Substitutions in a minibinder against a DUF7480 domain-containing protein

The target is a DUF7480 domain-containing protein from Enterobacterales.

Target sequence: MSKYLSLLLPVFLSGCPMGDRFNLYPAQSKVVDGKVCVFFDDNEIVRNESILKIAIWKQGGDDYVYEKSYAYSPLALEAGKCVPGIGEFNFIAGEGYTVLVKTPLNSYRAGFSVWKKGEGIVLKPN

Starting minibinder sequence: SLKKMINFILFLKYLSSLRKNLRRLIKKAKSKNKRKEILLIILDEIKDILKETGGVDDPIMISKAEEVYEELKRLVNQ

All structures and binding changes described here are computed predictions, not laboratory measurements.

1. K34R, in binder helix 2, is expected to strengthen the complex and is carried forward. The lysine sits near the like charge of target R109, and the arginine keeps that proximity while also packing against R109. Binder D44 additionally packs against target Y64. Flat guanidinium groups can stack despite their shared charge, which may explain the gain.

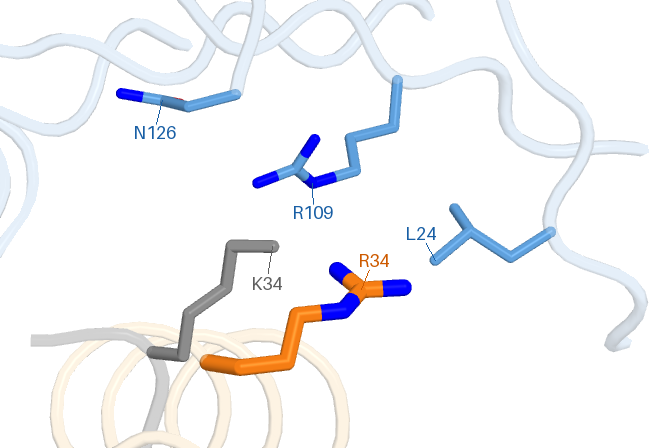
K34R with target L24, R109 and N126, showing the old side chain in gray, the new one in orange and target residues in blue. Only one of the repeated predictions is pictured each time, with dashes for its possible hydrogen bonds; the text goes by what most predictions agree on, which may be fewer bonds.

2. For N33M, R34P and E37D together in helix 2, predicted binding shows no clear change, and none is kept. Binder position 33 trades target W57, Q59 and G60 for target L24 and R109, while the proline only grazes target R109 and N126. The aspartate retains the glutamate's hydrogen bond to target T98 and salt bridge with target R109, suggesting that a shorter acid can serve here, although the individual effects cannot be separated.

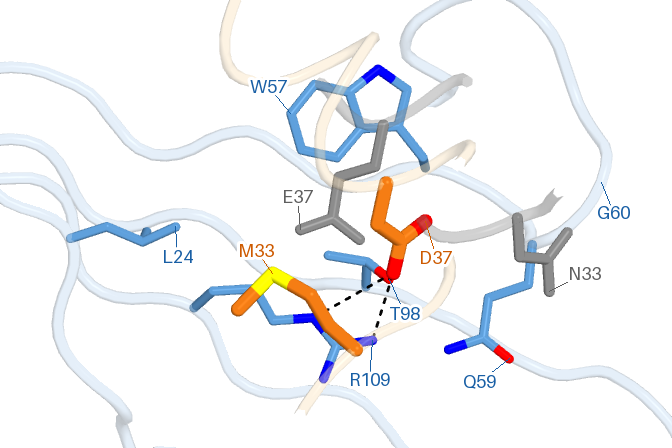
E37D and N33M with target L24, W57, Q59, G60, T98 and R109.

3. Relative to the best design so far, K13V, Y14L and E37R together greatly weaken the predicted association and are dropped. Before substitution, binder K13 and Y14 in helix 1 rest against target M18 and P17, respectively, and binder E37 pairs with target R109. The mutant cannot be placed reliably on the target. Repulsion between the new arginine and target R109 is a plausible cause, but the helix 1 substitutions may contribute.

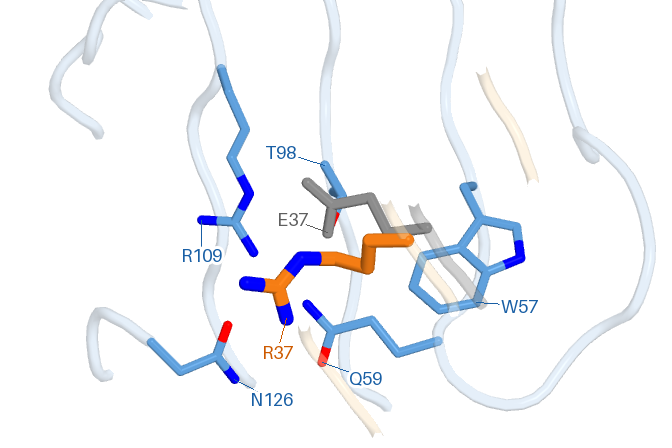
E37R laid onto the earlier design's pose, with target W57, Q59, T98, R109 and N126.

4. Mutant N33Y has about the same predicted affinity as the best design so far and is not kept. In helix 2, the asparagine touches target W57 and hydrogen bonds to target Q59 and the G60 backbone. Tyrosine preserves the first two interactions and packs against Q59, perhaps offsetting the missing backbone bond.

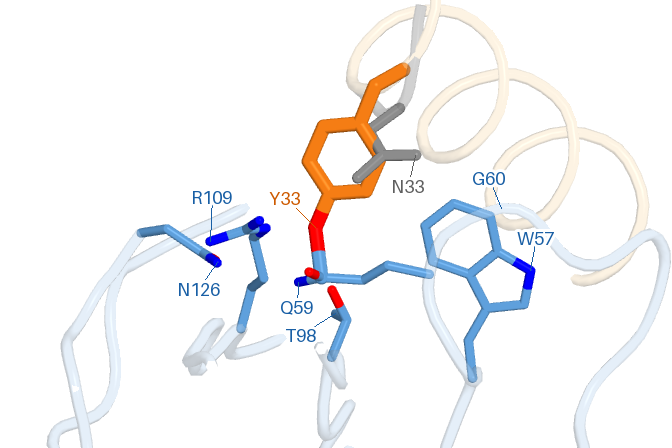
N33Y with target W57, Q59, G60, T98, R109 and N126.

5. As a result of V56E, predicted affinity is neither gained nor lost, and valine stays. This binder loop position makes no consistent contact with the target as either residue, so the added charge probably has no partner to attract or repel.

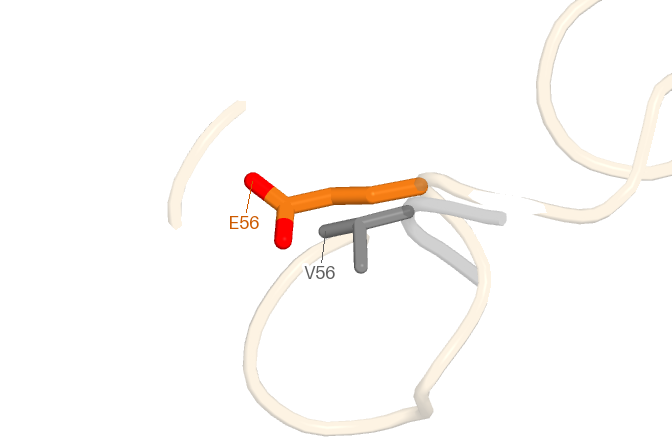
V56E, with no target residue close enough to be drawn.

6. In terms of predicted binding, N21R in helix 1 is level with the best design so far and is not adopted. The asparagine only brushes target F22 and N23, whereas the arginine packs against target D20 and F22 and forms a salt bridge with D20. The cost of ordering and desolvating a long, charged side chain may cancel the value of these contacts.

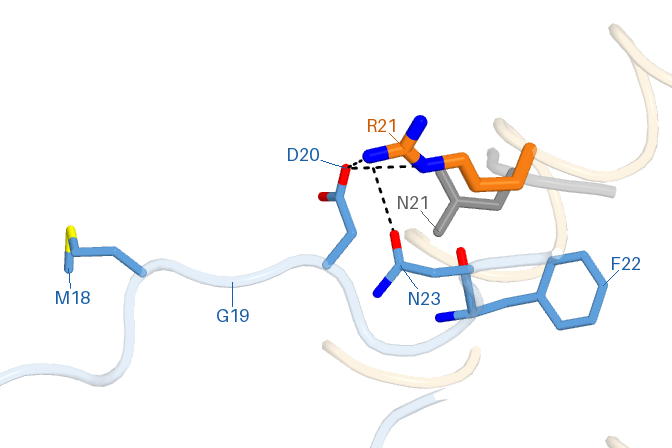
N21R with target M18, G19, D20, F22 and N23.

7. L22A, in helix 1, is expected to strengthen the complex and joins K34R. The leucine touches target F22 in the starting design but has no persistent target contact in the K34R background. Alanine packs against that ring, as binder I38 and I42 now also do. The substitution may let the ring settle between the two helices, which would reflect better local fit more than a need for a small residue.

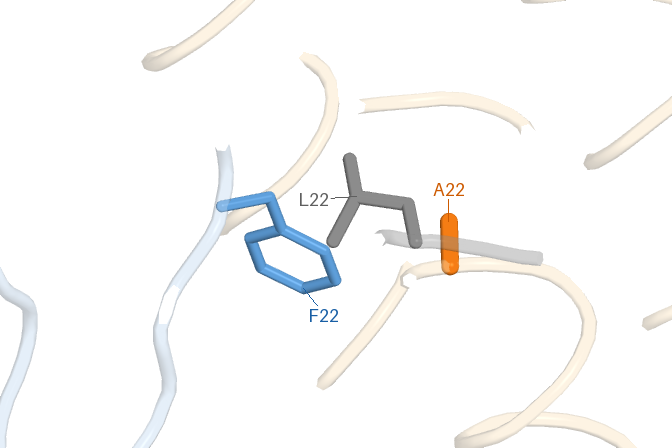
L22A with target F22.

8. For Y14W in helix 1 with I38W and E45Q in helix 2, predicted binding falls sharply, and the mutant is discarded. Binder position 14 moves from target R21 to M18, and binder W38 reaches target L24 as well as F22. The neutral glutamine still touches target F22 but loses the glutamate's salt bridges with target R21 and K102. Binder S17 and N21 also lose their hydrogen bonds to the target R21 backbone. Both lost charge pairing and crowding by the tryptophans could be responsible.

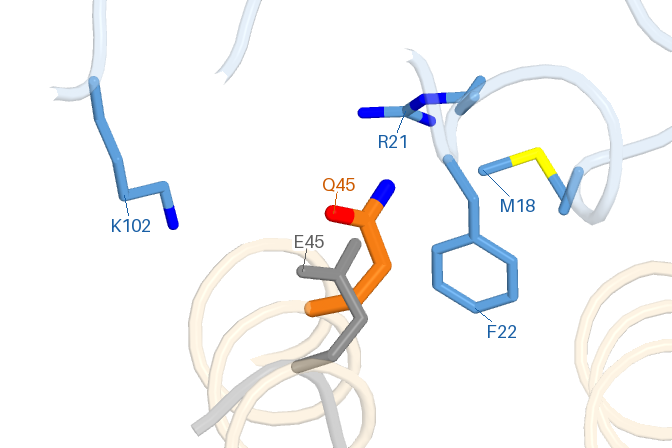
E45Q with target M18, R21, F22 and K102.

9. Relative to the best design so far, which now includes L22A, N33Y weakens the predicted association and is not kept. The asparagine packs against target W57, which the tyrosine scarcely reaches, and binder K36 loses hydrogen bonds to the backbone of target G60 and G61. The same substitution is neutral in mutant 4, where the ring also engages target Q59, so its effect appears to depend on the surrounding design.

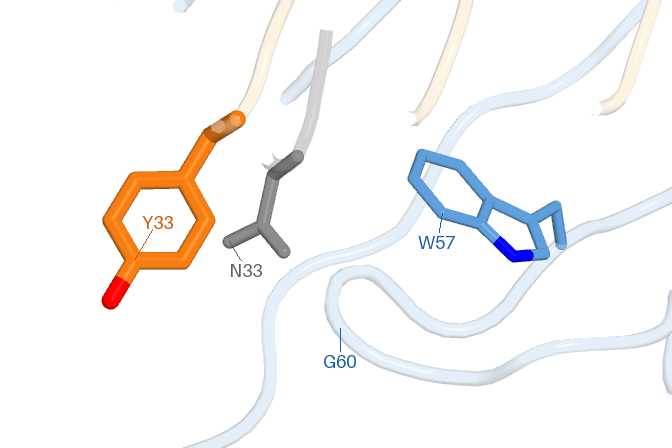
N33Y with target W57 and G60.

10. Mutant A22Y gains predicted affinity and becomes the best design so far. Like alanine, the tyrosine in helix 1 packs against target F22. Binder Y14 gains contact with that ring while binder L25, I38 and I41 lose it, and binder K36 and E37 add packing against target D62 and R109, respectively. An aromatic partner may suit target F22 better than either aliphatic residue, although the wider rearrangement could also matter.

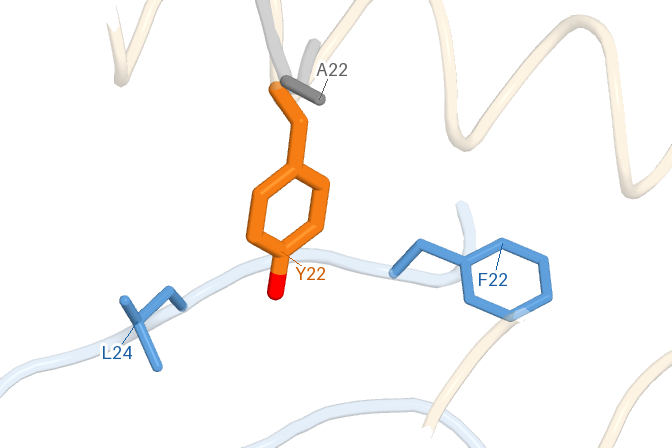
A22Y with target F22 and L24.

11. As a result of L40V, I42A and L43K in helix 2, predicted affinity rises, and all three are carried forward. Valine keeps the leucine's contacts with target W57, D63 and Y64 and adds target D62. Binder position 42 has no stable target contact before or after. Binder L43 has none either, but the lysine hydrogen bonds to the target D62 backbone and forms a salt bridge with target D63. A positive charge plausibly suits this acidic loop, though no mutant isolates its contribution.

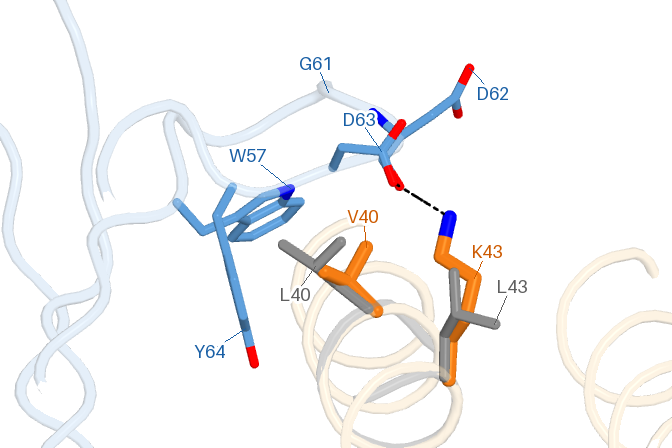
L40V and L43K, with the old binder laid onto the new pose, beside target W57, G61, D62, D63 and Y64.

12. In terms of predicted binding, M5N is neither a gain nor a loss, and methionine is retained. Neither side chain engages the target steadily from this site early in helix 1. The hydrogen bond from binder D44 to target Y64 disappears without evident cost.

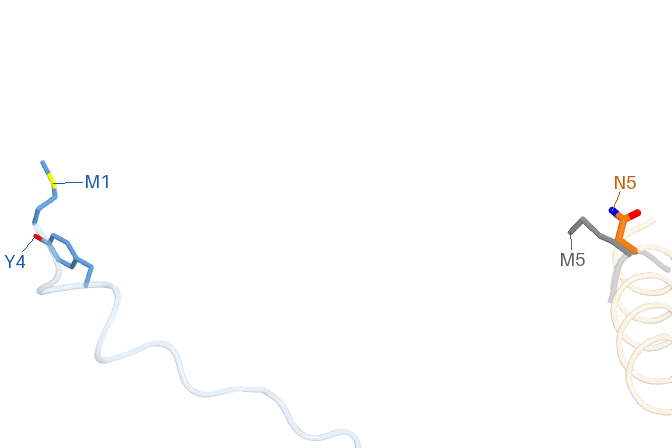
M5N with target M1 and Y4.

13. K36T, in helix 2, is expected to leave the strength of the complex about unchanged and is not adopted. Threonine still touches target W57 but gives up the lysine's packing and salt bridge with target D62, and binder V40 also loses contact with D62. The bridge seems dispensable, perhaps because binder K43 pairs with the same acidic loop.

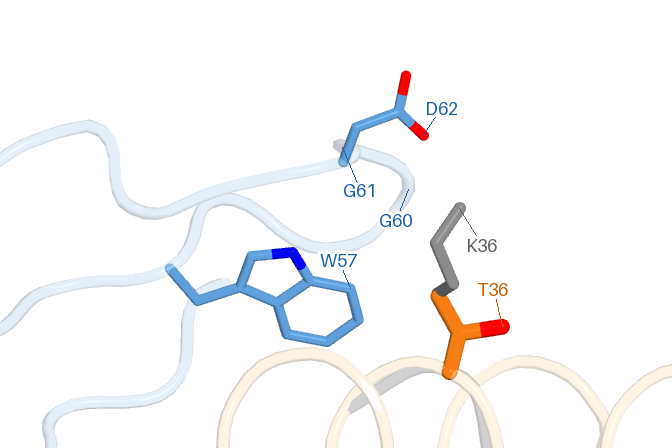
K36T with target W57, G60, G61 and D62.

14. For N21D in helix 1, predicted binding drops steeply, so asparagine stays. The asparagine hydrogen bonds to the backbone of target R21, whereas the aspartate only skims target F22. Contacts also vanish between binder Y14 and target F22, binder L25 and target L24, and binder E45 and target S107. Asparagine and the tolerated arginine of mutant 6 can both donate hydrogen bonds. A carboxylate cannot, and it may also be repelled by target D20.

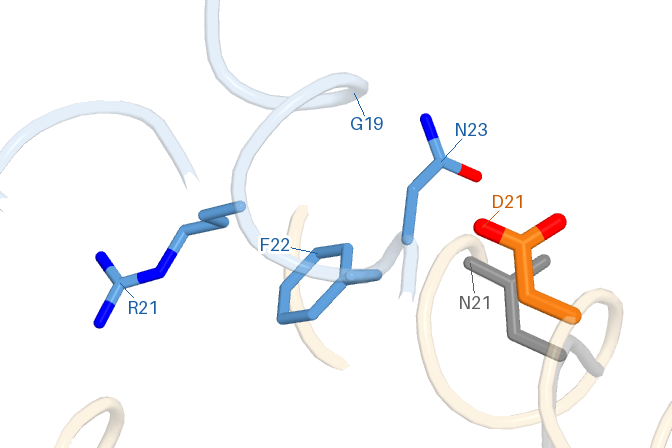
N21D with target G19, R21, F22 and N23.

15. Relative to the best design so far, N33F does not appreciably alter the predicted association and is set aside. Phenylalanine keeps the packing against target W57 and Q59 and reaches target N126, but cannot form the hydrogen bond to Q59. As with tyrosine, a ring at this end of helix 2 seems to offer no net advantage.

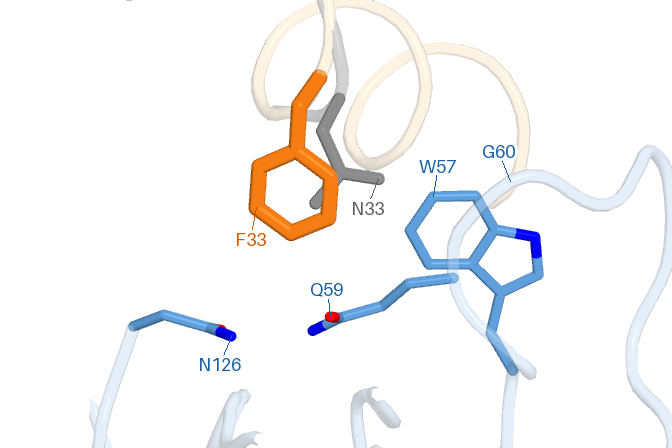
N33F with target W57, Q59, G60 and N126.

16. Mutant E37K shows a large loss of predicted affinity and is discarded. The glutamate in helix 2 lies against target W57 and T98, hydrogen bonds to T98 and forms a salt bridge with target R109. With lysine, no dependable binding arrangement emerges. Charge reversal probably turns attraction to R109 into repulsion, consistent with the outcomes of the mutants containing E37D and E37R.

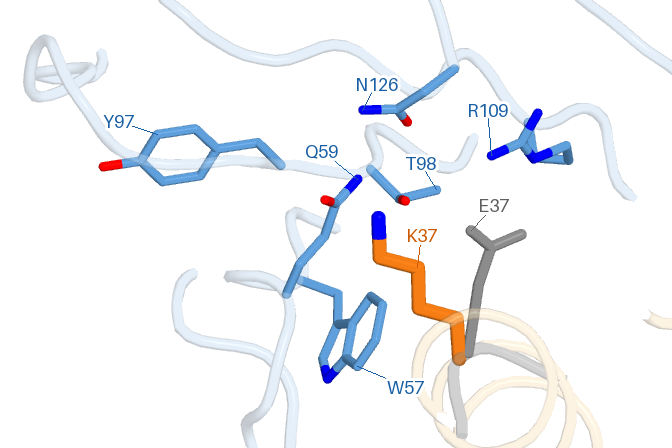
E37K laid onto the earlier design's pose, with target W57, Q59, Y97, T98, R109 and N126.

17. As a result of V40T in helix 2, predicted affinity falls, and valine is retained. Valine contacts target W57, D62, D63 and Y64, of which threonine keeps only the aromatic pair. The binder shifts, its N33 leaving target W57 and Q59 and its R34 gaining a hydrogen bond to the target N126 backbone. Because valine and threonine are similar in shape, the loss probably reflects a polar hydroxyl at a site suited to nonpolar leucine or valine.

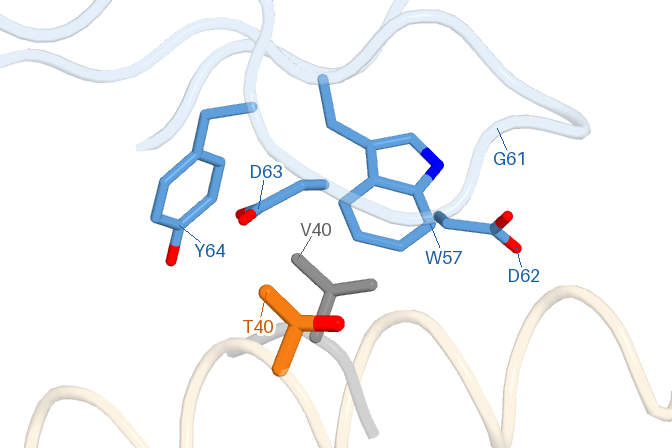
V40T with target W57, G61, D62, D63 and Y64.

The best design overall is mutant 11, which differs from the start by L22Y, K34R, L40V, I42A and L43K. It ranks far above the starting design in predicted binding, and its interface is modelled with confidence.

Final minibinder sequence: SLKKMINFILFLKYLSSLRKNYRRLIKKAKSKNRRKEILVIAKDEIKDILKETGGVDDPIMISKAEEVYEELKRLVNQ

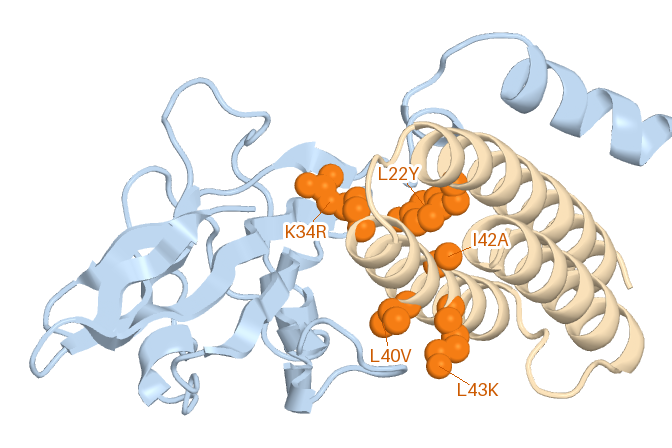
The final complex, with the target in pale blue, the binder in pale orange and side chains that differ from the start as orange spheres.

The predictions favor a binder that surrounds target F22 with helix 1 and lays helix 2 across the target's strands. In helix 1, binder Y14, S17, L18 and Y22 meet that ring, with tyrosine the best residue tried at position 22. Binder position 21 appears to suit a hydrogen bond donor such as asparagine.

In helix 2, the predictions favor an acid at position 37, facing target T98 and R109, a nonpolar residue at position 40, against target W57 and Y64, and arginine over lysine at position 34. Binder K43 complements target D63, while binder D44, E45, D48 and E52 pair with the basic target residues R21, K53 and K102, although none of these binder positions is tested alone.

Substitutions at binder positions 5, 33, 36 and 56 bring no predicted benefit. The features to avoid, according to the predictions, are a positive charge at binder position 37, an acid at 21, a polar side chain at 40, and the combination of tryptophans at 14 and 38 with loss of the acid at 45.